Interviewer: The target is the regulator of nucleoside diphosphate kinase from Alphaproteobacteria.

Target sequence: MAPEKKIRRKPSITVTRSDHERLSRLAEAHTQRDPEVSGELLTELDRARIVKDGKIGADVVCMGSTLRFTSDLGDDRTVTLVFPGEADIASGNVSVLTPIGAALIGLSAGQSIDWSARDGRVHRLTVERVEAPAPGAEPAAKRVLG

Starting binder: QDAARREFEELYGITPDEVRRQAEKFWASLSEAERRYLERDLGVRLDADDPYEALYLMLRGIERYRAEEAARRRQ

Computed backbone of the complex, before any changes:
């Protein structure tokens, strides 16, 4: 009875229909420029659980969500996941098309995953808290380009 | 520093040039008191040799500065 062996496979992510469409387009557009992150994101989207807009749990990381994550290396950061053109580290806006963004999109508060850094080290990342997107961040068709 | 490079390069996947641009943008958004705090108290420079460390120090320093200001106002 040594319950140290956690599920190593990343759980299937949950995304809204609109985020699935937008993230798929984003990842497909960047396959040449950033094949590793784009490929990872497409793989997760292909097996994602898709729910209707407005029917996703408040604790699920969506585009525009603000989340706190921690790691076994002492990371403890609060970030808002945005599309690449809206990235602004000082405001805490981190692109979903980054290693951390692709790792955390679609997870729920309380979930932990194994994440591999570029240097080959494996880190344990945990989503501690998720806040739904601000009302003005709704998926409007006419959103301003970043 | 190792922590700065881990956060910006490894987690966020950004280049030194992009980090420098973001540091400049953040610097421009600060009050004069905040800029003086960074320069005088922390020795931060926009043209630092290590842009990851410079931005890291700016963000953490401003977080601390603002937290201390908020605590003072509660007294």
């Amino acid at each position: 009875m040594a319950p140290e062996k956690k599920i190593r496979r990343k759980p299937s992510i949950t995304v809204t229909r609109s985020d699935h469409e937008r993230l798929s387009r984003l990842a497909e557009a960047h396959t040449q420029r950033d094949p590793e992150v784009s490929g990872e994101l497409l793989t997760e989207l292909d097996r994602a659980r898709i729910v209707k807009d407005g029917k996703i749990g408040a604790d699920v990381v969506c585009m525009g969500s603000t989340l706190r994550f921690t790691s076994d290396l002492g990371d403890d950061r609060t970030v808002t996941l945005v599309f690449p053109g809206e990235a602004d580290i000082a405001s805490g806006n981190v692109s979903v098309l980054t290693p951390i963004g692709a790792a955390l999109i679609g997870l729920s508060a309380g979930q932990s995953i194994d994440w591999s850094a570029r240097d080959g080290r494996v880190h344990r990342l945990t989503v501690e808290r998720v806040e739904a997107p601000a009302p003005g961040a709704e998926p409007a068709a006419k959103r301003v380009l970043g | 520093q190792d922590a700065a490079r881990r956060e910006f390069e490894e987690l966020y996947g950004i280049t030194p040039d992009e980090v420098r641009r973001q540091a400049e943008k953040f610097w421009a958004s600060l009050s004069e008191a905040e800029r003086r705090y960074l320069e005088r108290d922390l020795g931060v420079r926009l043209d630092a040799d290590d842009p990851y460390e410079a931005l890291y120090l700016m963000l953490r320093g401003i977080e601390r500065y603002r937290a201390e200001e908020a605590a003072r106002r509660r007294q």

Designer: All structures and binding effects here are model predictions, and experiments might show something different.

Interviewer: The first step is E63V, in the binder's fourth helix, where the glutamate has no lasting contact with the target. Is that predicted to be neutral for binding?

Designer: No, detrimental, and the variant has no reliable bound pose. The contacts don't explain this, though valine is a poorer helix former than glutamate. The starting design remains the baseline.

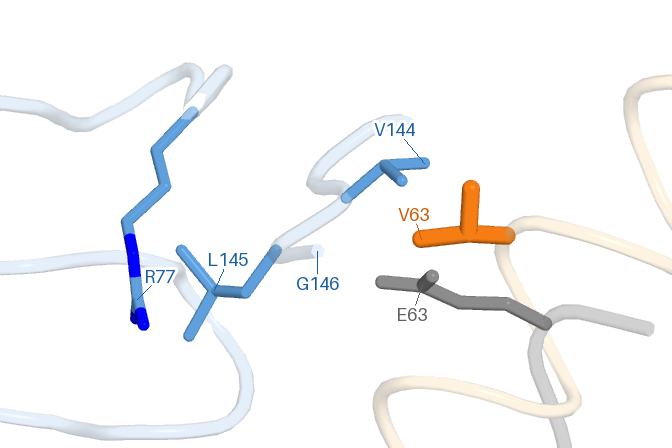
E63V near target R77 and V144 to G146, with the old side chain gray, the new one orange and target residues blue. In every panel, a dashed line is a polar contact in that particular model; the description keeps to bonds found in a majority of the models.

Interviewer: Next come L11F and F26I together. L11, in the first helix, nestles against target F69, I100 and W115, with a backbone hydrogen bond to I100. F26, in the second, rests on target A90. Your predicted verdict: tighter, looser or the same?

Designer: Looser, with the placement uncertain. Both substitutions reshape hydrophobic contacts, and this step can't separate their effects. The pair is dropped.

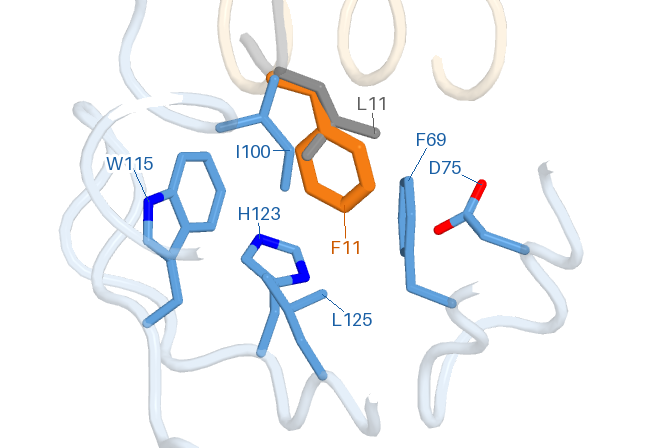
L11F among target F69, D75, I100 and W115.

Interviewer: Binder E10, in the first helix, sits near a like charge, target D119. What's E10D likely to do to binding?

Designer: Likely diminish it, and no dependable pose emerges. Aspartate keeps the unfavorable charge and suits a helix less well, which may be the cost.

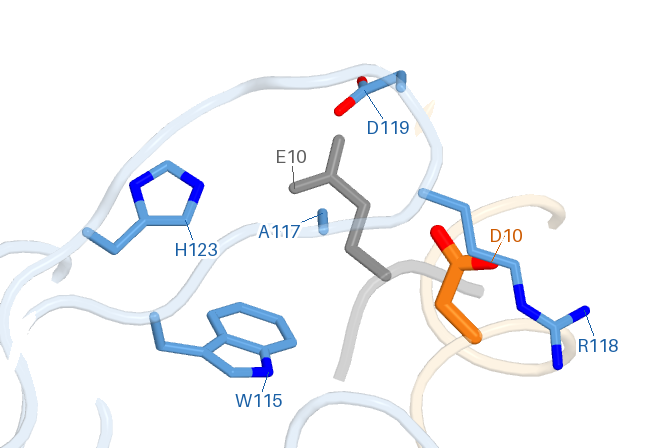
E10D beside target R118 and D119.

Interviewer: Binder Y12, also in the first helix, lies against target V94 and I100. Is Y12F a neutral change in the predictions?

Designer: No, it's detrimental, leaving the binding mode unclear. Only the hydroxyl is removed, so it seems to matter, although those hydrophobic contacts don't show why.

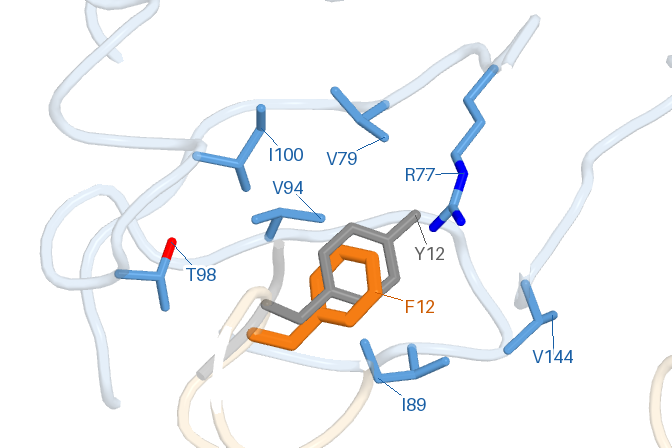
Y12F with target R77, V94, I100 and V144.

Interviewer: E7, in the same helix, leans on target R77 and forms a salt bridge with it. Does E7D come out tighter, looser or the same?

Designer: Looser, by prediction, without a trustworthy pose. The charge is unchanged, but aspartate is one carbon shorter and may struggle to reach the arginine.

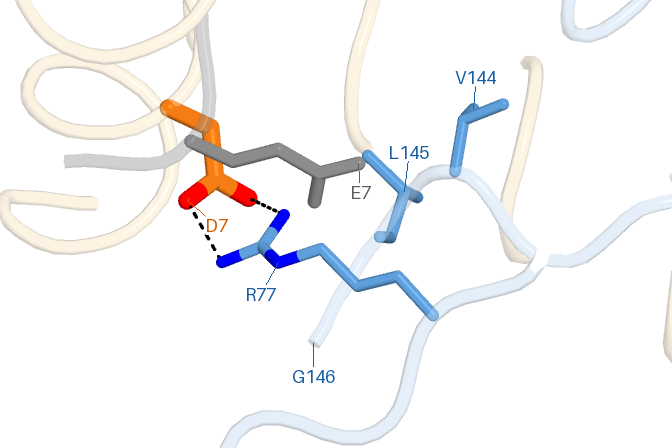
E7D near target R77 and L145.

Interviewer: Nearby, binder E9 forms a salt bridge with target R118. What's the likely effect of E9W on binding?

Designer: Likely next to nothing, though the pose is uncertain. Tryptophan can't form that salt bridge, which suggests the pairing is dispensable. With no gain, the baseline keeps E9.

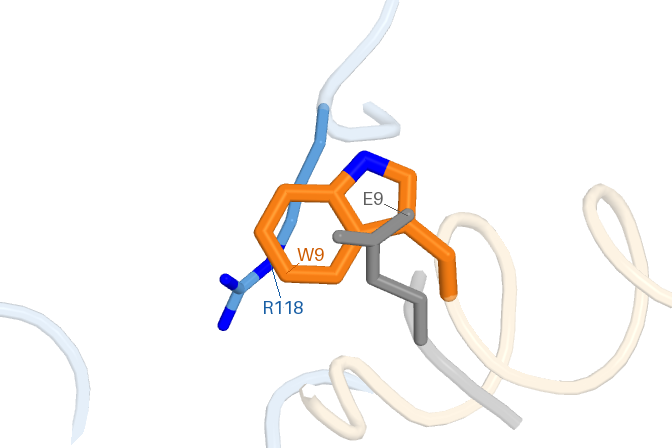
E9W beside target R118.

Interviewer: Now Y12F is paired with E63N. The tyrosine touches target V94 and I100, while the glutamate has no regular partner. Is the combination predicted to be neutral?

Designer: No, detrimental, and it can't be placed with confidence. Y12F already does poorly alone, so all I can say of the asparagine is that it offers no rescue.

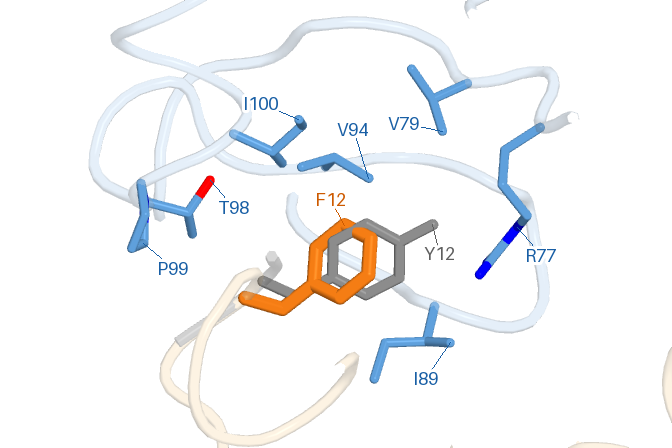
Y12F with target R77, I89, V94 and I100.

Interviewer: Take E9F with Q22D. E9 pairs with target R118. Q22, in the second helix, touches target I89 and hydrogen bonds to its backbone. Tighter, looser or the same?

Designer: The prediction is looser, with no settled pose. Since position 9 tolerates another aromatic, I suspect Q22D, but this pair doesn't isolate it. The baseline is still the starting design.

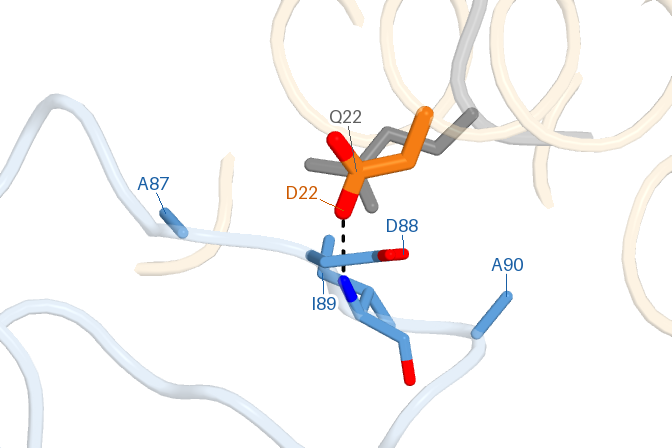
Q22D beside target A87, D88, I89 and A90.

Interviewer: What is L11F alone likely to do? The leucine sits against target F69, I100 and W115.

Designer: Likely enhance binding, so it enters the baseline. F11 keeps I100, its backbone hydrogen bond and W115, and now touches target D75 and R77 instead of F69. The larger ring probably fills this site better.

Elsewhere, binder F8 reaches target L145, and Y12 hydrogen bonds to target R77 and the V144 backbone, suggesting a use for its hydroxyl. Binder R6 loses its salt bridge to target D75, and E7 stops leaning on R77. In hindsight, F26I looks like the liability in the earlier pair.

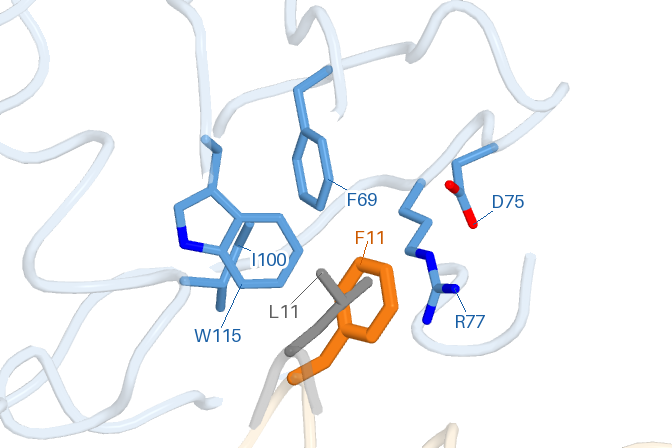
L11F among target F69, D75, R77, I100 and W115.

Interviewer: That phenylalanine now contacts target D75, R77, I100 and W115. Is F11D expected to be neutral?

Designer: No, severely detrimental, with no credible pose. It likely trades extensive hydrophobic contact for a partly buried charge close to the acidic D75. F11 stays.

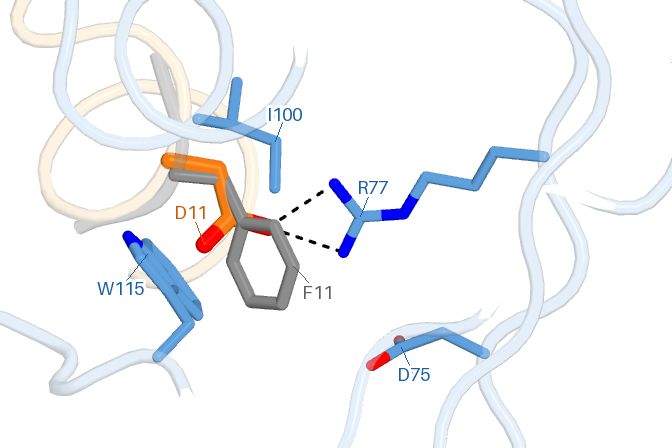
F11D with target D75, R77, I100 and W115.

Interviewer: Binder E7 now has its salt bridge to target R77 and touches L145. Your verdict on E7R: tighter, looser or the same?

Designer: About the same in predicted binding. R7 lies along target L73 and D75, forms a salt bridge with D75 and hydrogen bonds to H123. But it sits near the positive R77, and binder Y12, I14 and Q22 each lose an interaction. Gains and losses plausibly cancel, and the baseline keeps E7.

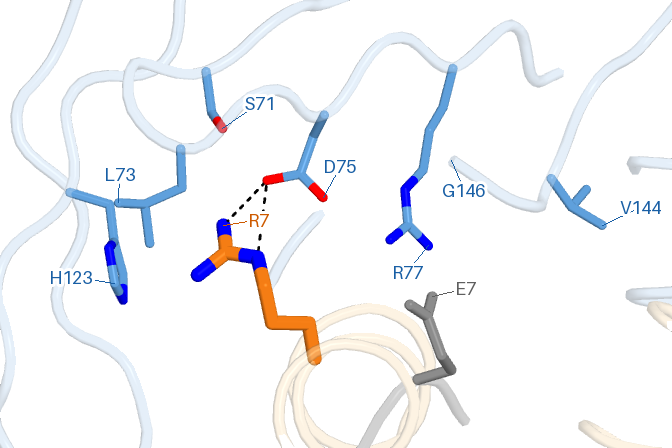
E7R near target L73, D75, R77 and H123.

Interviewer: Binder Q22 touches target D88 and I89 and hydrogen bonds to the I89 backbone. What's Q22D likely to do by itself?

Designer: Likely diminish binding sharply, leaving the pose undetermined. Aspartate is shorter, lacks glutamine's hydrogen bond donor and would bring negative charge near D88. Any of these could contribute, and Q22 is retained.

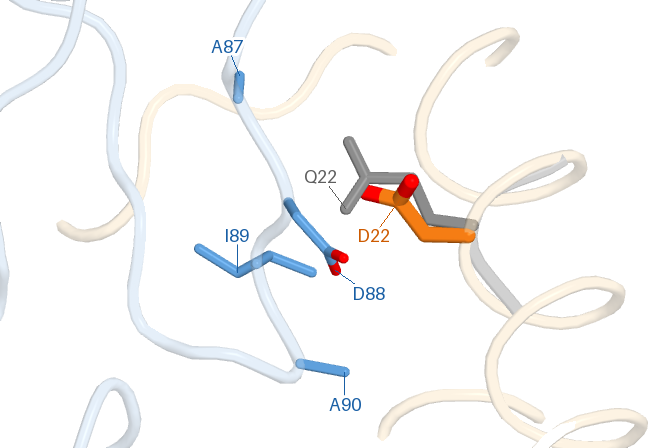
Q22D, laid onto the earlier design's pose, beside target D88 and I89.

Interviewer: R6, in the binder's first helix, only grazes target H123 in this baseline. Is R6K neutral as far as predicted binding goes?

Designer: Yes, essentially neutral. K6 forms a salt bridge with target D119, while binder Q22 loses touch with target D88. An exposed charge pair may add little because water competes for both partners. The baseline is unchanged.

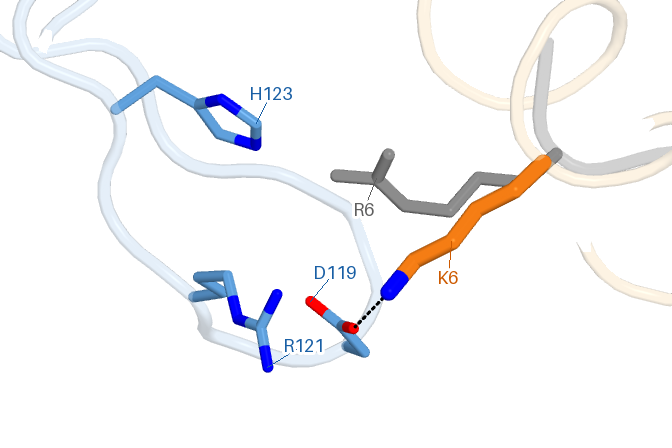
R6K near target D119, R121 and H123.

Interviewer: Consider R6Y with F8M. R6 brushes target H123, and F8, in the same helix, lies against target I89 and L145. Tighter, looser or the same?

Designer: Looser is the prediction, and the pose is unreliable. Flexible methionine may cover those hydrophobic residues less well than a ring, but either substitution could be responsible. Neither is adopted here.

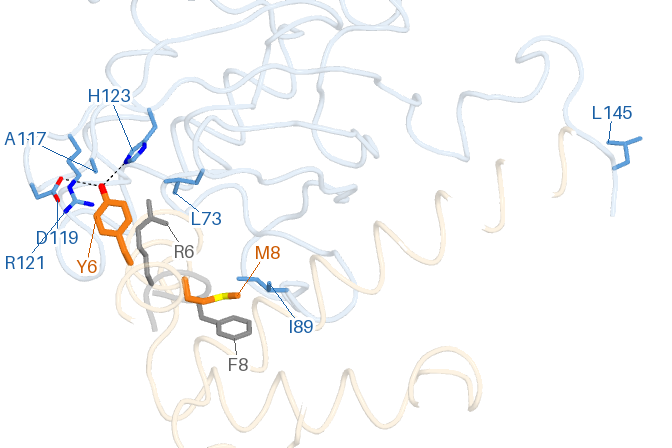
R6Y and F8M with target I89, D119, H123 and L145.

Interviewer: Binder I14, in the loop after the first helix, touches target I89. What's I14L likely to do to binding?

Designer: Likely enhance it, and it joins F11 in the baseline. L14 touches the same I89. Binder R6 regains target L73 and its salt bridge with D75, while F8 loses target L145, and F11 and Y12 lose their interactions with R77. These exchanges don't clearly explain the gain; leucine's different branching may let the loop settle better.

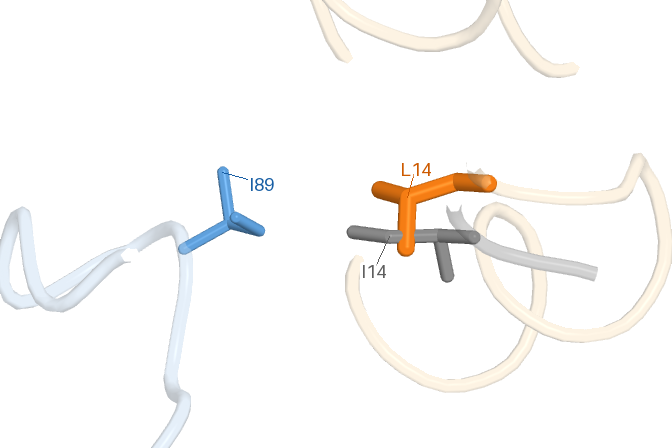
I14L beside target I89.

Interviewer: Now R6Y comes with E10I. R6 rests against target L73 and D75, with a salt bridge to the latter, and E10 is still near the like-charged D119. Is this pair predicted to be neutral?

Designer: No, strongly beneficial, and both enter the baseline. Y6 hydrogen bonds to target H123. I10 sits against target D119 and makes a backbone-to-backbone hydrogen bond with R118. Removing the repulsion may let the helix approach that loop, though the credit can't be divided here.

Binder E7 and F8 also gain contact with target L145, and E7 hydrogen bonds to the G146 backbone. Binder R60 is no longer close to the like-charged R77. In exchange, F11 loses its backbone bond to target I100, and Q22 its packing against I89.

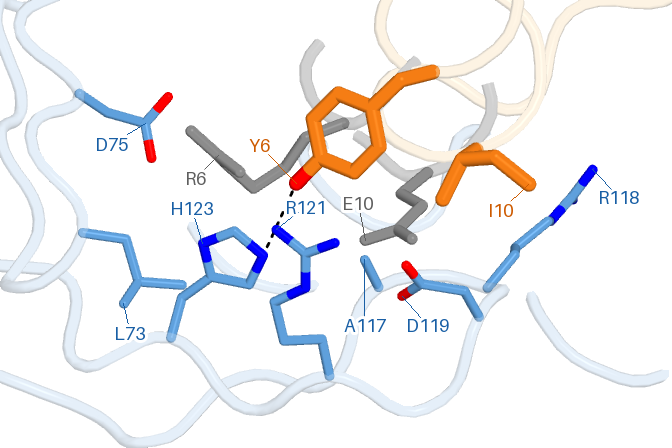
E10I and R6Y with target D75, R118, D119 and H123.

Interviewer: Next are I10A and Y56E. I10 engages target R118 and D119, while Y56, in the fourth helix, rests on target L145. What's the computed verdict: tighter, looser or the same?

Designer: Looser. A10 only skims target P99 and W115, and E56 hardly reaches L145. Binder F11 and Q22 recover the interactions they just lost, but Y12 is left without a hydrogen bond to target R77. Both substitutions remove nonpolar surface, so either could account for the drop. The baseline stands.

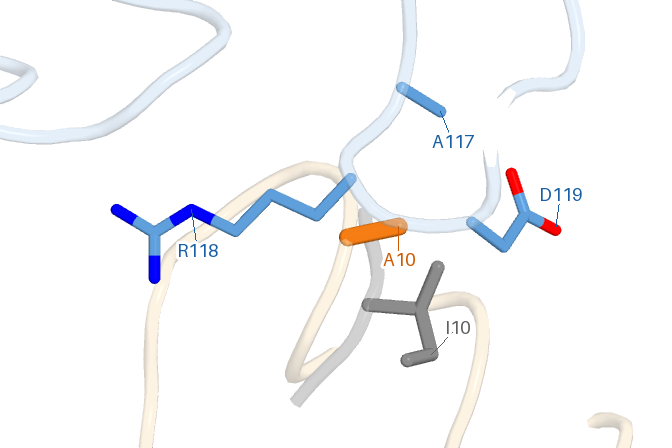
I10A near target A117, R118 and D119.

Interviewer: And I10Q alone, replacing the isoleucine that touches target D119 and shares a backbone bond with R118? What's the likely effect?

Designer: It likely diminishes binding. Q10 touches target A117 and hydrogen bonds to the R118 backbone, but the backbone-to-backbone bond and the D119 contact are gone. Binder Y6 gains packing against target A117, R121 and H123, which isn't enough. Isoleucine's branched, nonpolar shape seems to matter beyond simply lacking charge, so I10 stays.

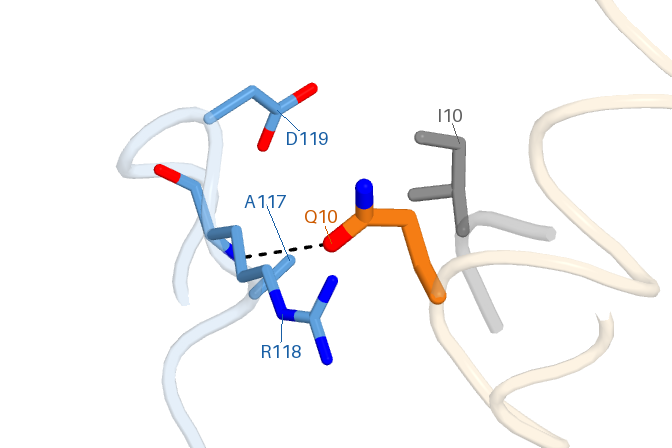
I10Q near target A117, R118 and D119.

Interviewer: Which design comes out best overall?

Designer: The one carrying R6Y, E10I, L11F and I14L. It is predicted to bind far better than the start, with a confidently modelled interface.

Final binder: QDAARYEFEIFYGLTPDEVRRQAEKFWASLSEAERRYLERDLGVRLDADDPYEALYLMLRGIERYRAEEAARRRQ

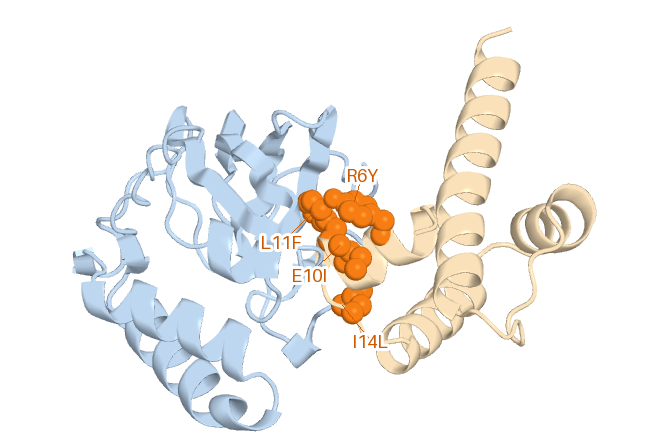
The final complex, with the target pale blue, the binder pale orange and the substituted side chains as orange spheres.

Interviewer: What does this target want from a binder?

Designer: The predictions favor an interface led by the binder's first helix. Position 11 prefers phenylalanine, set among target F69, I100 and W115. Position 12 prefers tyrosine, whose ring meets target I89, V94 and I100 while the residue hydrogen bonds to R77 and the V144 backbone. Position 10 does best with isoleucine against the R118 and D119 loop. Position 7 suits a long charged side chain that can reach a partner. Leucine is favored at 14, and tyrosine works at 6 alongside I10, though its own contribution is unresolved.

Around that core, binder Q22 hydrogen bonds to the target I89 backbone, K25 pairs with D88, and F26 and L59 cover A90. Binder F8, Y56, L59 and R60 gather around target L145.

The predictions argue against aspartate at binder positions 7, 10, 11 and especially both 11 and 22, as well as removing the Y12 hydroxyl, placing valine at 63 or, less directly, isoleucine at 26. They favor well-fitted hydrophobic side chains and backbone hydrogen bonds over extra exposed salt bridges.